# Mutating a minibinder against a DUF1795 domain-containing protein

The target was a DUF1795 domain-containing protein.

Target sequence: MVRFLLSLVPVLFCSTLLQAQAWQQFGVRQFGFTFDVPPGFVLAQRSDQGAAFQGENDAFLAVWGARLGNASFPAEIEHRMIEDEKVGWKLTYRRVTPRWASYSGIRNGQIRYVRAIAICNDRAALFTINYSRSEKVPYDPVVVRMVRSLKVEGC

Starting binder sequence: MDEEEEMMREVALRALKQHGFGKRERRRLARRIARKMYREYKEHPEDYGSIIEFFYAFLQYRQDVIKEEKKKQ

Structure prediction before any mutation:
Amino acid sequence: MVRFLLSLVPVLFCSTLLQAQAWQQFGVRQFGFTFDVPPGFVLAQRSDQGAAFQGENDAFLAVWGARLGNASFPAEIEHRMIEDEKVGWKLTYRRVTPRWASYSGIRNGQIRYVRAIAICNDRAALFTINYSRSEKVPYDPVVVRMVRSLKVEGC
Amino acid sequence: MDEEEEMMREVALRALKQHGFGKRERRRLARRIARKMYREYKEHPEDYGSIIEFFYAFLQYRQDVIKEEKKKQ
């Protein structure tokens, strides 16, 4: 009985169960923060300081911790915005506060969205996600969730 | 080839294939992208805050090369 039916059942279940890729939480222990990775993004590089992921249609995501050194958090983010402008990003949105920042820009048909949060007084957690300008609408809710997901786990 | 350079080459090759580059051309471009970025990192590691920031810069360079080469088609 079991041999005749069970040898085919695994194949049928594989054929009928299409699992949607789900959001996955990742952590960066060295810097004490977590974030969620969208469906369709596959790990491409990892270290103690963060991780990078490849998405579909040339999308990519990098998430990392950085030390501020002698810079304040707002000054560090302003410097990063200046460097992005130097290489051709036209910034279309920016918000900088003492504890968090977000900015985005357009370059060569791509959007770059950057989110950063301060960690204590001496570090930051950042993500940057790049995607095609033609995919802005489906990516808007993805970015909102990623922003909400970037959390410090302690000081 | 170093494992890190090889990984970058594979990442570039996949993107070039998705953009319709022929086999010989995408192999040539992928090697060029990976070699340039690997040399950049080895010679000037202090220009990057971490390996992740470097890898992000590599992904951006890959996209820049794809865009530039598509203009020639």
């Amino acid at each position: 009985m079991v041999r005749f039916l069970l040898s085919l059942v695994p194949v049928l279940f594989c054929s009928t169960l299409l699992q949607a890729q789900a959001w996955q939480q990742f952590g960066v222990r060295q810097f004490g923060f977590t974030f969620d990775v969208p469906p369709g993004f596959v790990l491409a590089q990892r270290s103690d300081q963060g991780a990078a992921f490849q998405g579909e249609n040339d999308a990519f995501l990098a998430v990392w911790g950085a030390r501020l050194g002698n810079a304040s958090f707002p000054a560090e983010i302003e410097h990063r915005m200046i460097e992005d402008e130097k290489v051709g990003w036209k910034l279309t949105y920016r918000r900088v506060t003492p504890r968090w920042a977000s900015y985005s820009g357009i370059r060569n048909g791509q959007i770059r969205y950057v989110r950063a949060i301060a960690i204590c007084n001496d570090r930051a957690a950042l993500f940057t996600i790049n995607y095609s300008r033609s995919e802005k609408v489906p990516y808007d809710p993805v970015v909102v969730r990623m922003v909400r997901s970037l959390k410090v786990e302690g000081c | 080839m170093d494992e890190e350079e090889e990984m970058m080459r594979e990442v570039a090759l996949r993107a070039l294939k998705q953009h319709g580059f022929g086999k010989r051309e995408r192999r040539r471009l992928a090697r060029r992208i990976a070699r340039k970025m690997y040399r950049e990192y080895k010679e000037h590691p202090e220009d990057y805050g971490s390996i992740i920031e470097f890898f992000y810069a590599f992904l951006q360079y890959r996209q820049d090369v794809i865009k530039e080469e598509k203009k020639k088609q």

All structures and binding effects described here were computed, not measured.

(1) The first candidate combined F55H, Q63M and K67R in binder helix 3, and predicted binding was greatly reduced. Binder Phe55 had rested against target Ala44, Gln45 and Ala52, whereas histidine no longer reached Ala44. Met63 and Arg67 stayed beside target Asp58 and Asn108, respectively, but lost the hydrogen bonds made there. Any of these changes could have contributed, and the starting design remained the current lead.

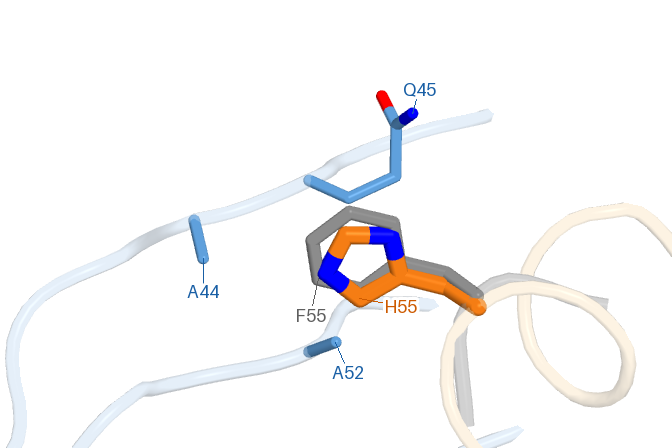
F55H with target Ala44, Gln45 and Ala52, showing the old side chain in gray, the new one in orange and target residues in blue. Dashes in these pictures mark polar contacts in a single prediction; the text goes by what most predictions agree on, which may be fewer bonds.

(2) Y56I, also in helix 3, was superior by the score. Binder Tyr56 had lain against target Phe60, Ala62 and Thr128 and hydrogen-bonded to Arg112 and Asn130. Isoleucine gave up those bonds, kept the Phe60, Ala62 and Thr128 contacts, and added target Trp64. This largely nonpolar patch seemed to suit a compact hydrophobic side chain enough to offset the lost polar interactions. Y56I was carried forward.

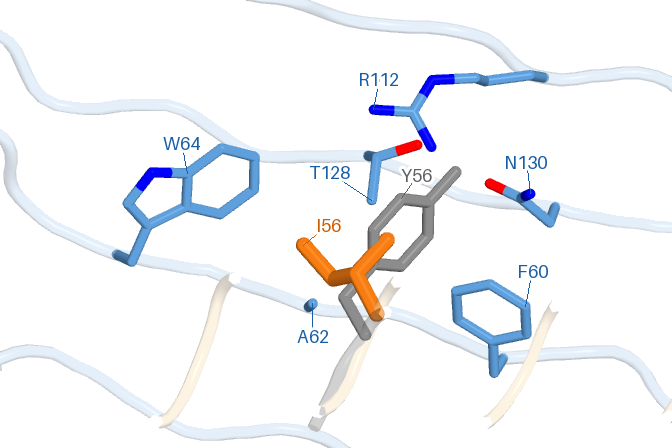
Y56I among target Phe60, Ala62, Trp64, Arg112, Thr128 and Asn130.

(3) The mutation I52Y was expected to reduce affinity. Early in helix 3, binder Ile52 had fitted against target Gln45, Arg46, Gly50, Ala51 and Trp64. Tyrosine added hydrogen bonds to target Gln45, Ser47 and Gly50, but nearby binder Phe55 lost contact with target Ala44 and Gln45. The larger ring may have displaced packing worth more than its new bonds, and Ile52 was retained.

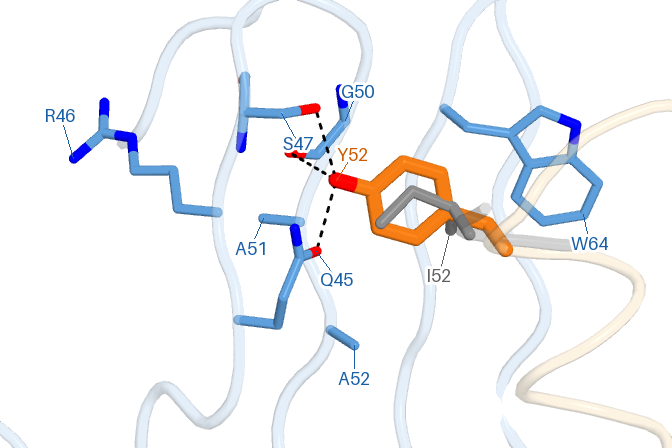
I52Y beside target Gln45, Arg46, Ser47, Gly50, Ala51 and Trp64.

(4) With D64N, predicted binding was reduced. Asp64, late in binder helix 3, had formed a salt bridge with target Arg107 and a hydrogen bond with Asn108, while asparagine only grazed them. Binder Lys67 also lost its bond to the target Asn108 backbone. Because aspartate and asparagine are close in size, the missing negative charge was the likely cause. The current lead kept Asp64.

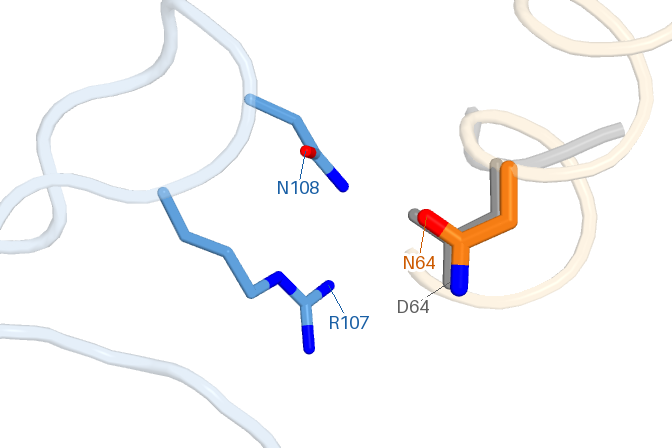
D64N next to target Arg107 and Asn108.

(5) L59F left predicted binding essentially unchanged. In the middle of binder helix 3, leucine and phenylalanine both leaned on target Phe60, although the mutation cost binder Phe55 its contact with target Ala44. An aromatic ring apparently offered no net advantage over leucine, and it was not adopted.

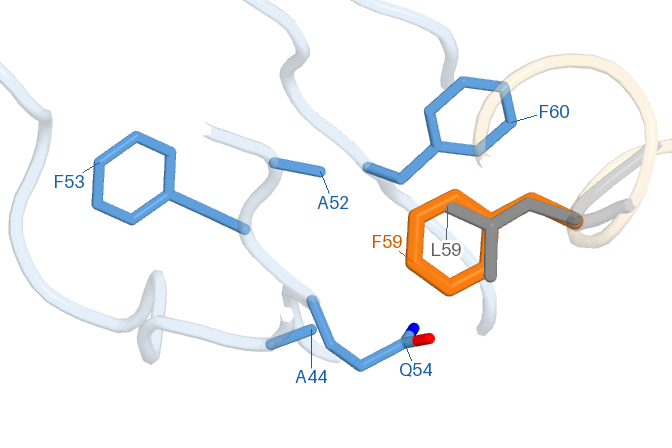
L59F with target Ala44, Ala52, Phe53, Gln54 and Phe60.

(6) The E4S candidate was level with the current lead by the score. Glu4, in binder helix 1, had only brushed target Gln45, and the shorter serine made no lasting contact. There was probably little to lose at this peripheral position, and Glu4 stayed.

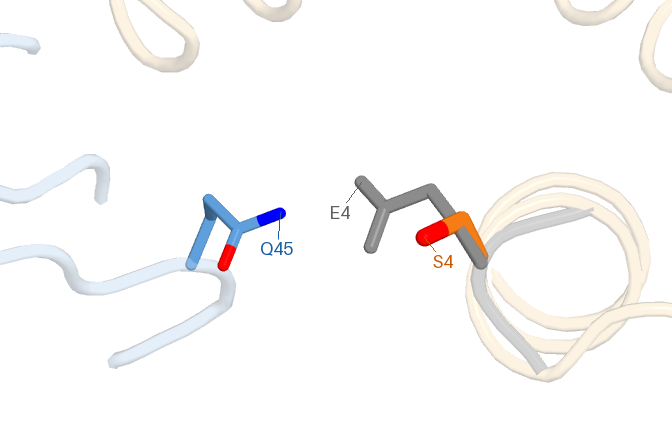
E4S near target Gln45.

(7) M7R, in helix 1, was expected to enhance affinity. Both methionine and arginine made only glancing contact with target Ala44 and Gln45, while farther away binder Gln60 gained packing against target Trp89. The mutation replaced a hydrophobic side chain with a charged one at the edge of the interface, but the contacts did not clearly explain the gain. This candidate, carrying M7R and Y56I, became the current lead.

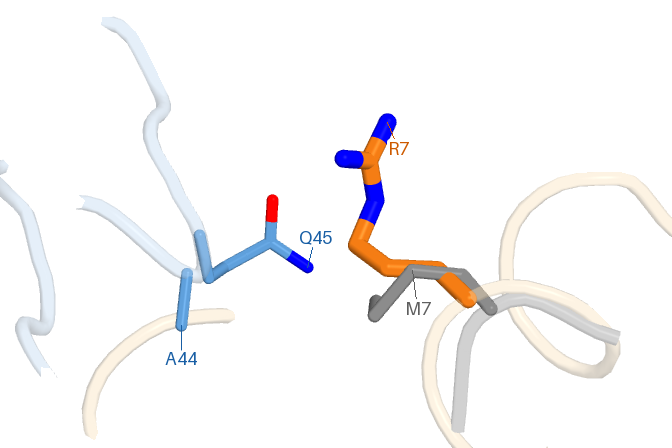
M7R near target Ala44 and Gln45.

(8) Together, I56H, R62H and D64T gave a candidate that was far inferior by the score. Binder His56 gained a hydrogen bond to target Arg112 but lost isoleucine's contact with Trp64. Further along helix 3, His62 lacked arginine's hydrogen bond to target Gln54, and Thr64 abandoned the salt bridge to target Arg107. That loss echoed D64N, although the cost could not be divided among the mutations. None was kept.

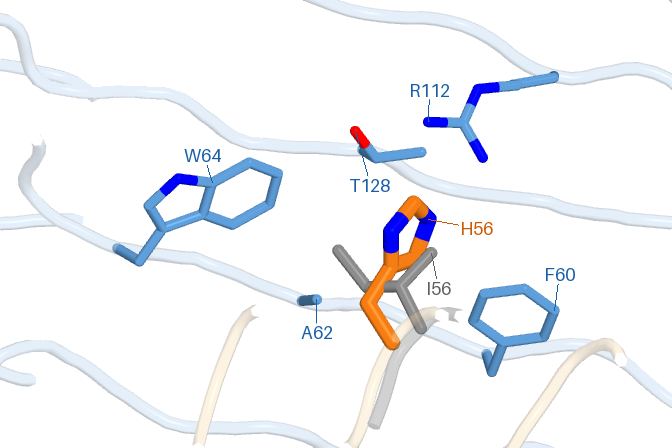
I56H among target Phe60, Ala62, Trp64, Arg112 and Thr128.

(9) Predicted binding was about the same after K67Q. Like lysine, glutamine near the end of binder helix 3 hydrogen-bonded to the backbone of target Asn108, though it no longer packed against that loop residue. A neutral donor thus seemed able to stand in for a charged one. The current lead retained Lys67.

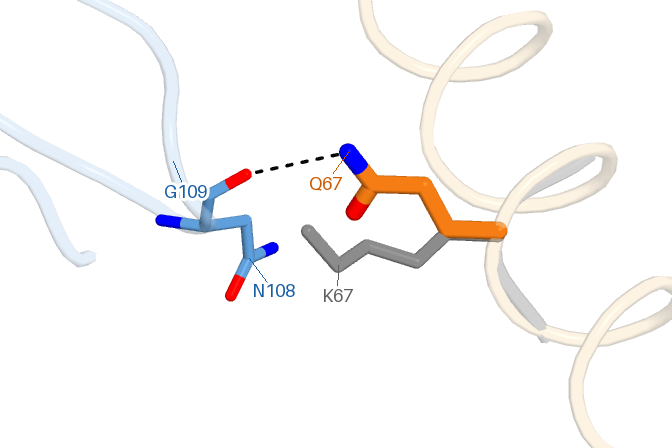
K67Q beside target Asn108 and Gly109.

(10) L59T was not expected to alter affinity appreciably. The smaller threonine still touched target Phe60. Elsewhere, binder Val11 and Gln18 gained hydrogen bonds to the target, while binder Arg62 and Lys67 lost theirs, changes that may have balanced out. Taken with L59F, this suggested a tolerant position, and leucine was left in place.

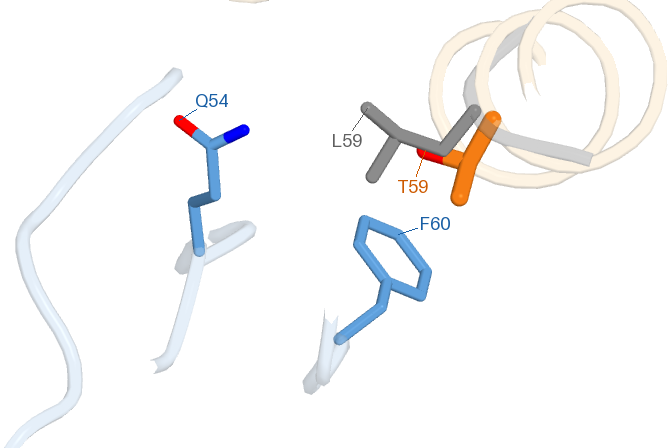
L59T with target Gln54 and Phe60.

(11) R14Q, in helix 1, made no real difference by the score. Binder Arg14 had made marginal contact with target Gln54, and glutamine found no stable partner. The positive charge appeared to contribute little to the interface, and the mutation was set aside.

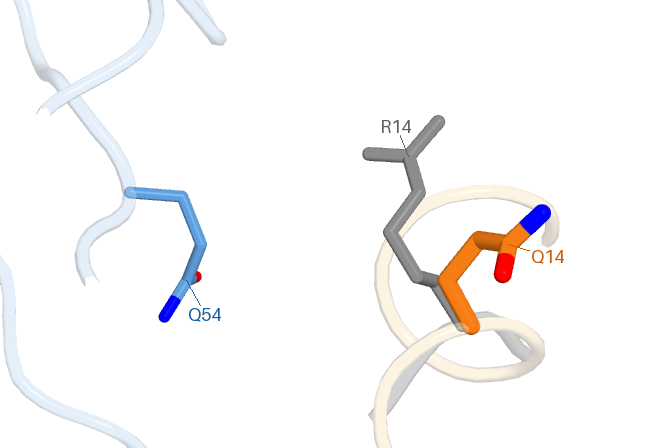
R14Q near target Gln54.

(12) Combining E53D, L59F and D64E reduced predicted binding. The shorter binder Asp53 hydrogen-bonded to target Trp64 but lost glutamate's salt bridge to target Arg80. Binder Glu64 preserved the bridge to target Arg107 without the bond to Asn108, and binder Phe59 spread over target Ala44, Ala52, Phe53, Gln54 and Phe60. Since L59F alone had been neutral in an earlier lead, the altered lengths of the acidic side chains were plausible causes, though neither was tested separately. The current lead stood.

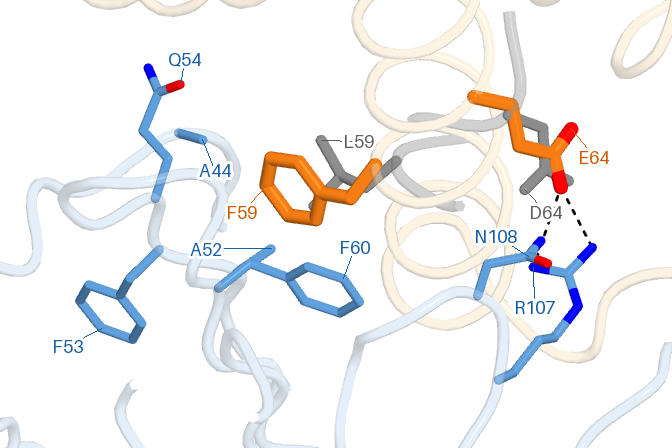
L59F and D64E with target Ala44, Ala52, Phe53, Gln54, Phe60, Arg107 and Asn108.

(13) With Q63R, predicted binding was effectively unchanged. Binder Gln63 had touched target Asp58 and hydrogen-bonded to its backbone. Arginine instead formed a salt bridge with that residue, bonded to the target Asn108 backbone and reached Gln110. The cost of desolvating and ordering a long charged side chain may have cancelled these gains, and the mutation was not carried forward.

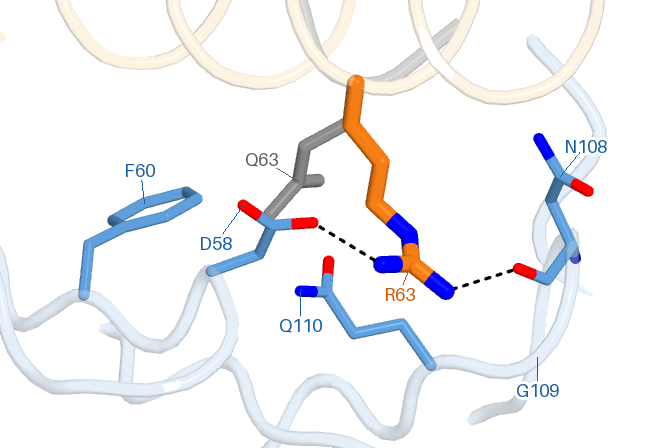
Q63R among target Asp58, Phe60, Asn108, Gly109 and Gln110.

(14) F55L was expected to reduce affinity sharply. Binder Phe55 had covered target Ala44, Gln45 and Ala52, but leucine reached only Gln45, and binder Ile52 also came away from target Gln45 and Arg46. Hydrophobicity alone seemed insufficient here, perhaps because the small alanines left a shallow strand surface that a broad ring covered best. The current lead was unchanged.

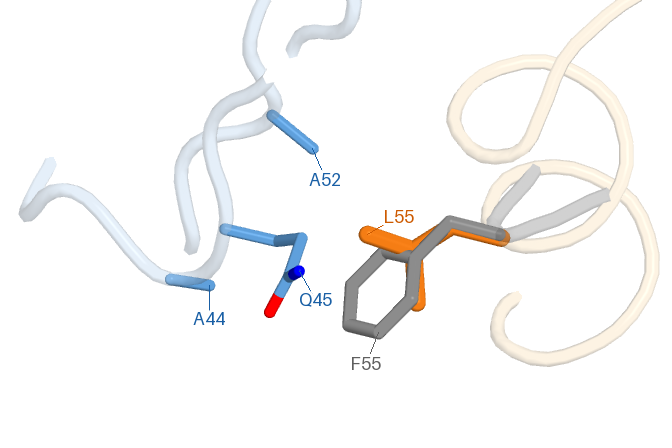
F55L against target Ala44, Gln45 and Ala52.

(15) A candidate bearing F55W, I56L and Q63V showed improved predicted binding. Binder Trp55 lay on target Ala44 and Gln45, though not Ala52, and Leu56 kept all of isoleucine's partners. Binder Val63 gave up the hydrogen bond to target Asp58 but packed against both Asp58 and Phe60. Meanwhile, binder Gln60 shifted away from target Trp89 and Arg107 to touch Phe60 and hydrogen-bond with Gln110 and Arg112. Helix 3 may have settled more favorably as a whole, but no single mutation could be credited. All three entered the current lead.

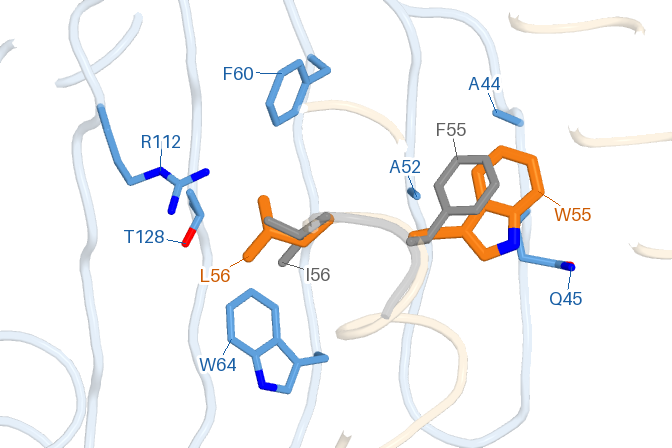
I56L and F55W with target Ala44, Gln45, Ala52, Phe60, Trp64, Arg112 and Thr128.

(16) W55H was inferior to this new lead by the score. Histidine touched target Gln45 and Ala52 but lost tryptophan's contact with Ala44, the same contact it had missed in the first candidate. Its smaller, more polar ring probably covered the alanine patch less effectively, so Trp55 was kept.

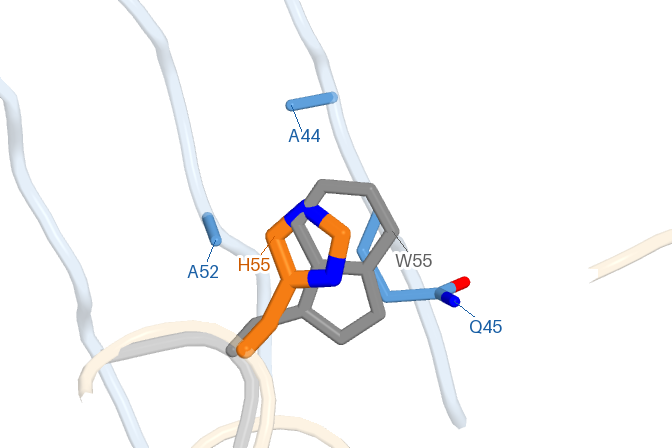
W55H beside target Ala44, Gln45 and Ala52.

(17) Predicted binding was strongly reduced by W55Q. Glutamine held on to target Gln45 alone, just as leucine had. A polar and a nonpolar side chain without a ring had now both fared poorly at binder position 55, which pointed to the value of a flat aromatic face. The mutation was discarded.

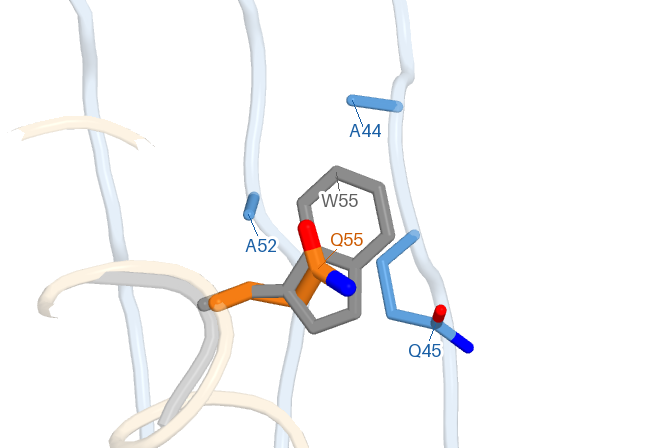
W55Q with target Ala44, Gln45 and Ala52.

(18) The I52M candidate was comparable to the current lead by the score. Methionine preserved the contacts with target Gln45, Gly50, Ala51 and Trp64 while losing Arg46, and binder Trp55 gained contact with target Ala52. Unlike tyrosine, this flexible hydrophobic chain seemed to fit without dislodging position 55. With no clear gain, Ile52 remained.

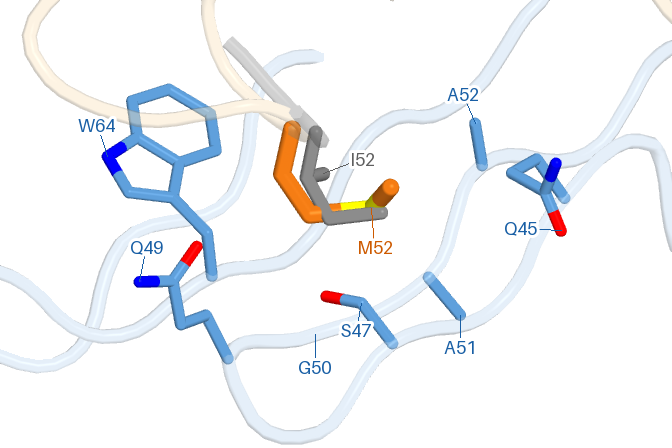
I52M among target Gln45, Ser47, Gln49, Gly50, Ala51, Ala52 and Trp64.

(19) I51L, at the beginning of helix 3, left predicted binding about where it was. Binder Ile51 had skimmed target Gln45, Ser47 and Gln49. Leucine packed against target Gln45, as did binder Arg7, but binder Ser50 lost touch with target Gln49. These small exchanges at the rim apparently evened out, and the mutation was not taken up.

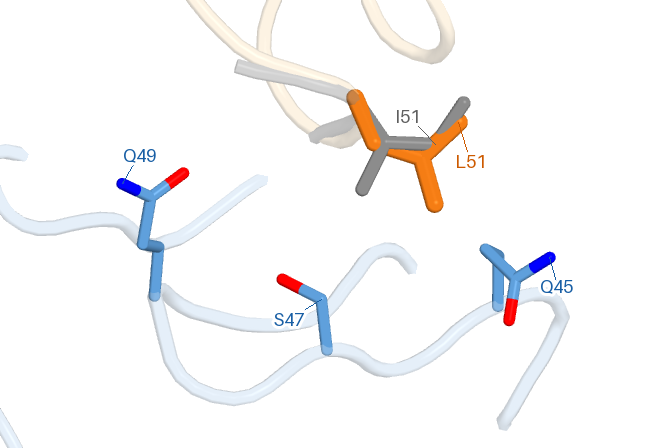
I51L near target Gln45, Ser47 and Gln49.

The best design overall was candidate 15, which differed from the start by M7R, F55W, Y56L and Q63V. Its predicted binding was greatly improved over the starting design, and its interface was modelled with confidence.

Final binder sequence: MDEEEERMREVALRALKQHGFGKRERRRLARRIARKMYREYKEHPEDYGSIIEFWLAFLQYRVDVIKEEKKKQ

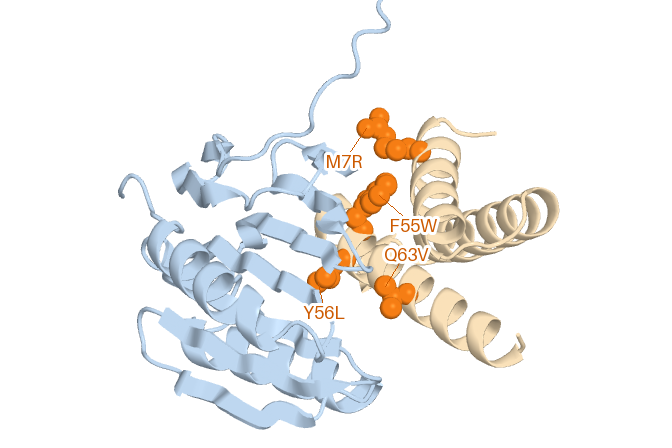
The whole final complex, with the target in pale blue, the binder in pale orange and the side chains that differ from the start as orange spheres.

For this target, the predictions favored a helix laying hydrophobic side chains across the target's strands. Binder position 55 called for a large aromatic residue, phenylalanine or tryptophan, over target Ala44 and Gln45. Position 56 did well with isoleucine or, alongside other mutations, leucine against target Phe60, Ala62, Trp64 and Thr128. Position 52 accepted isoleucine or methionine beside target Gly50, Ala51 and Trp64.

Around that core, the predictions favored acidic residues facing target arginines: binder Asp64 with target Arg107 and, less certainly, binder Glu53 with target Arg80. Binder Arg7 was preferred to methionine for reasons the contacts left unclear, while binder positions 4, 14, 51, 59, 63 and 67 tolerated the single mutations tried. The changes to avoid, according to the predictions, were a smaller or nonaromatic residue at binder position 55, tyrosine at 52 or 56, and loss of the negative charge at 64. Extra hydrogen bonds or salt bridges did not by themselves ensure better predicted binding, especially when hydrophobic packing was lost in exchange.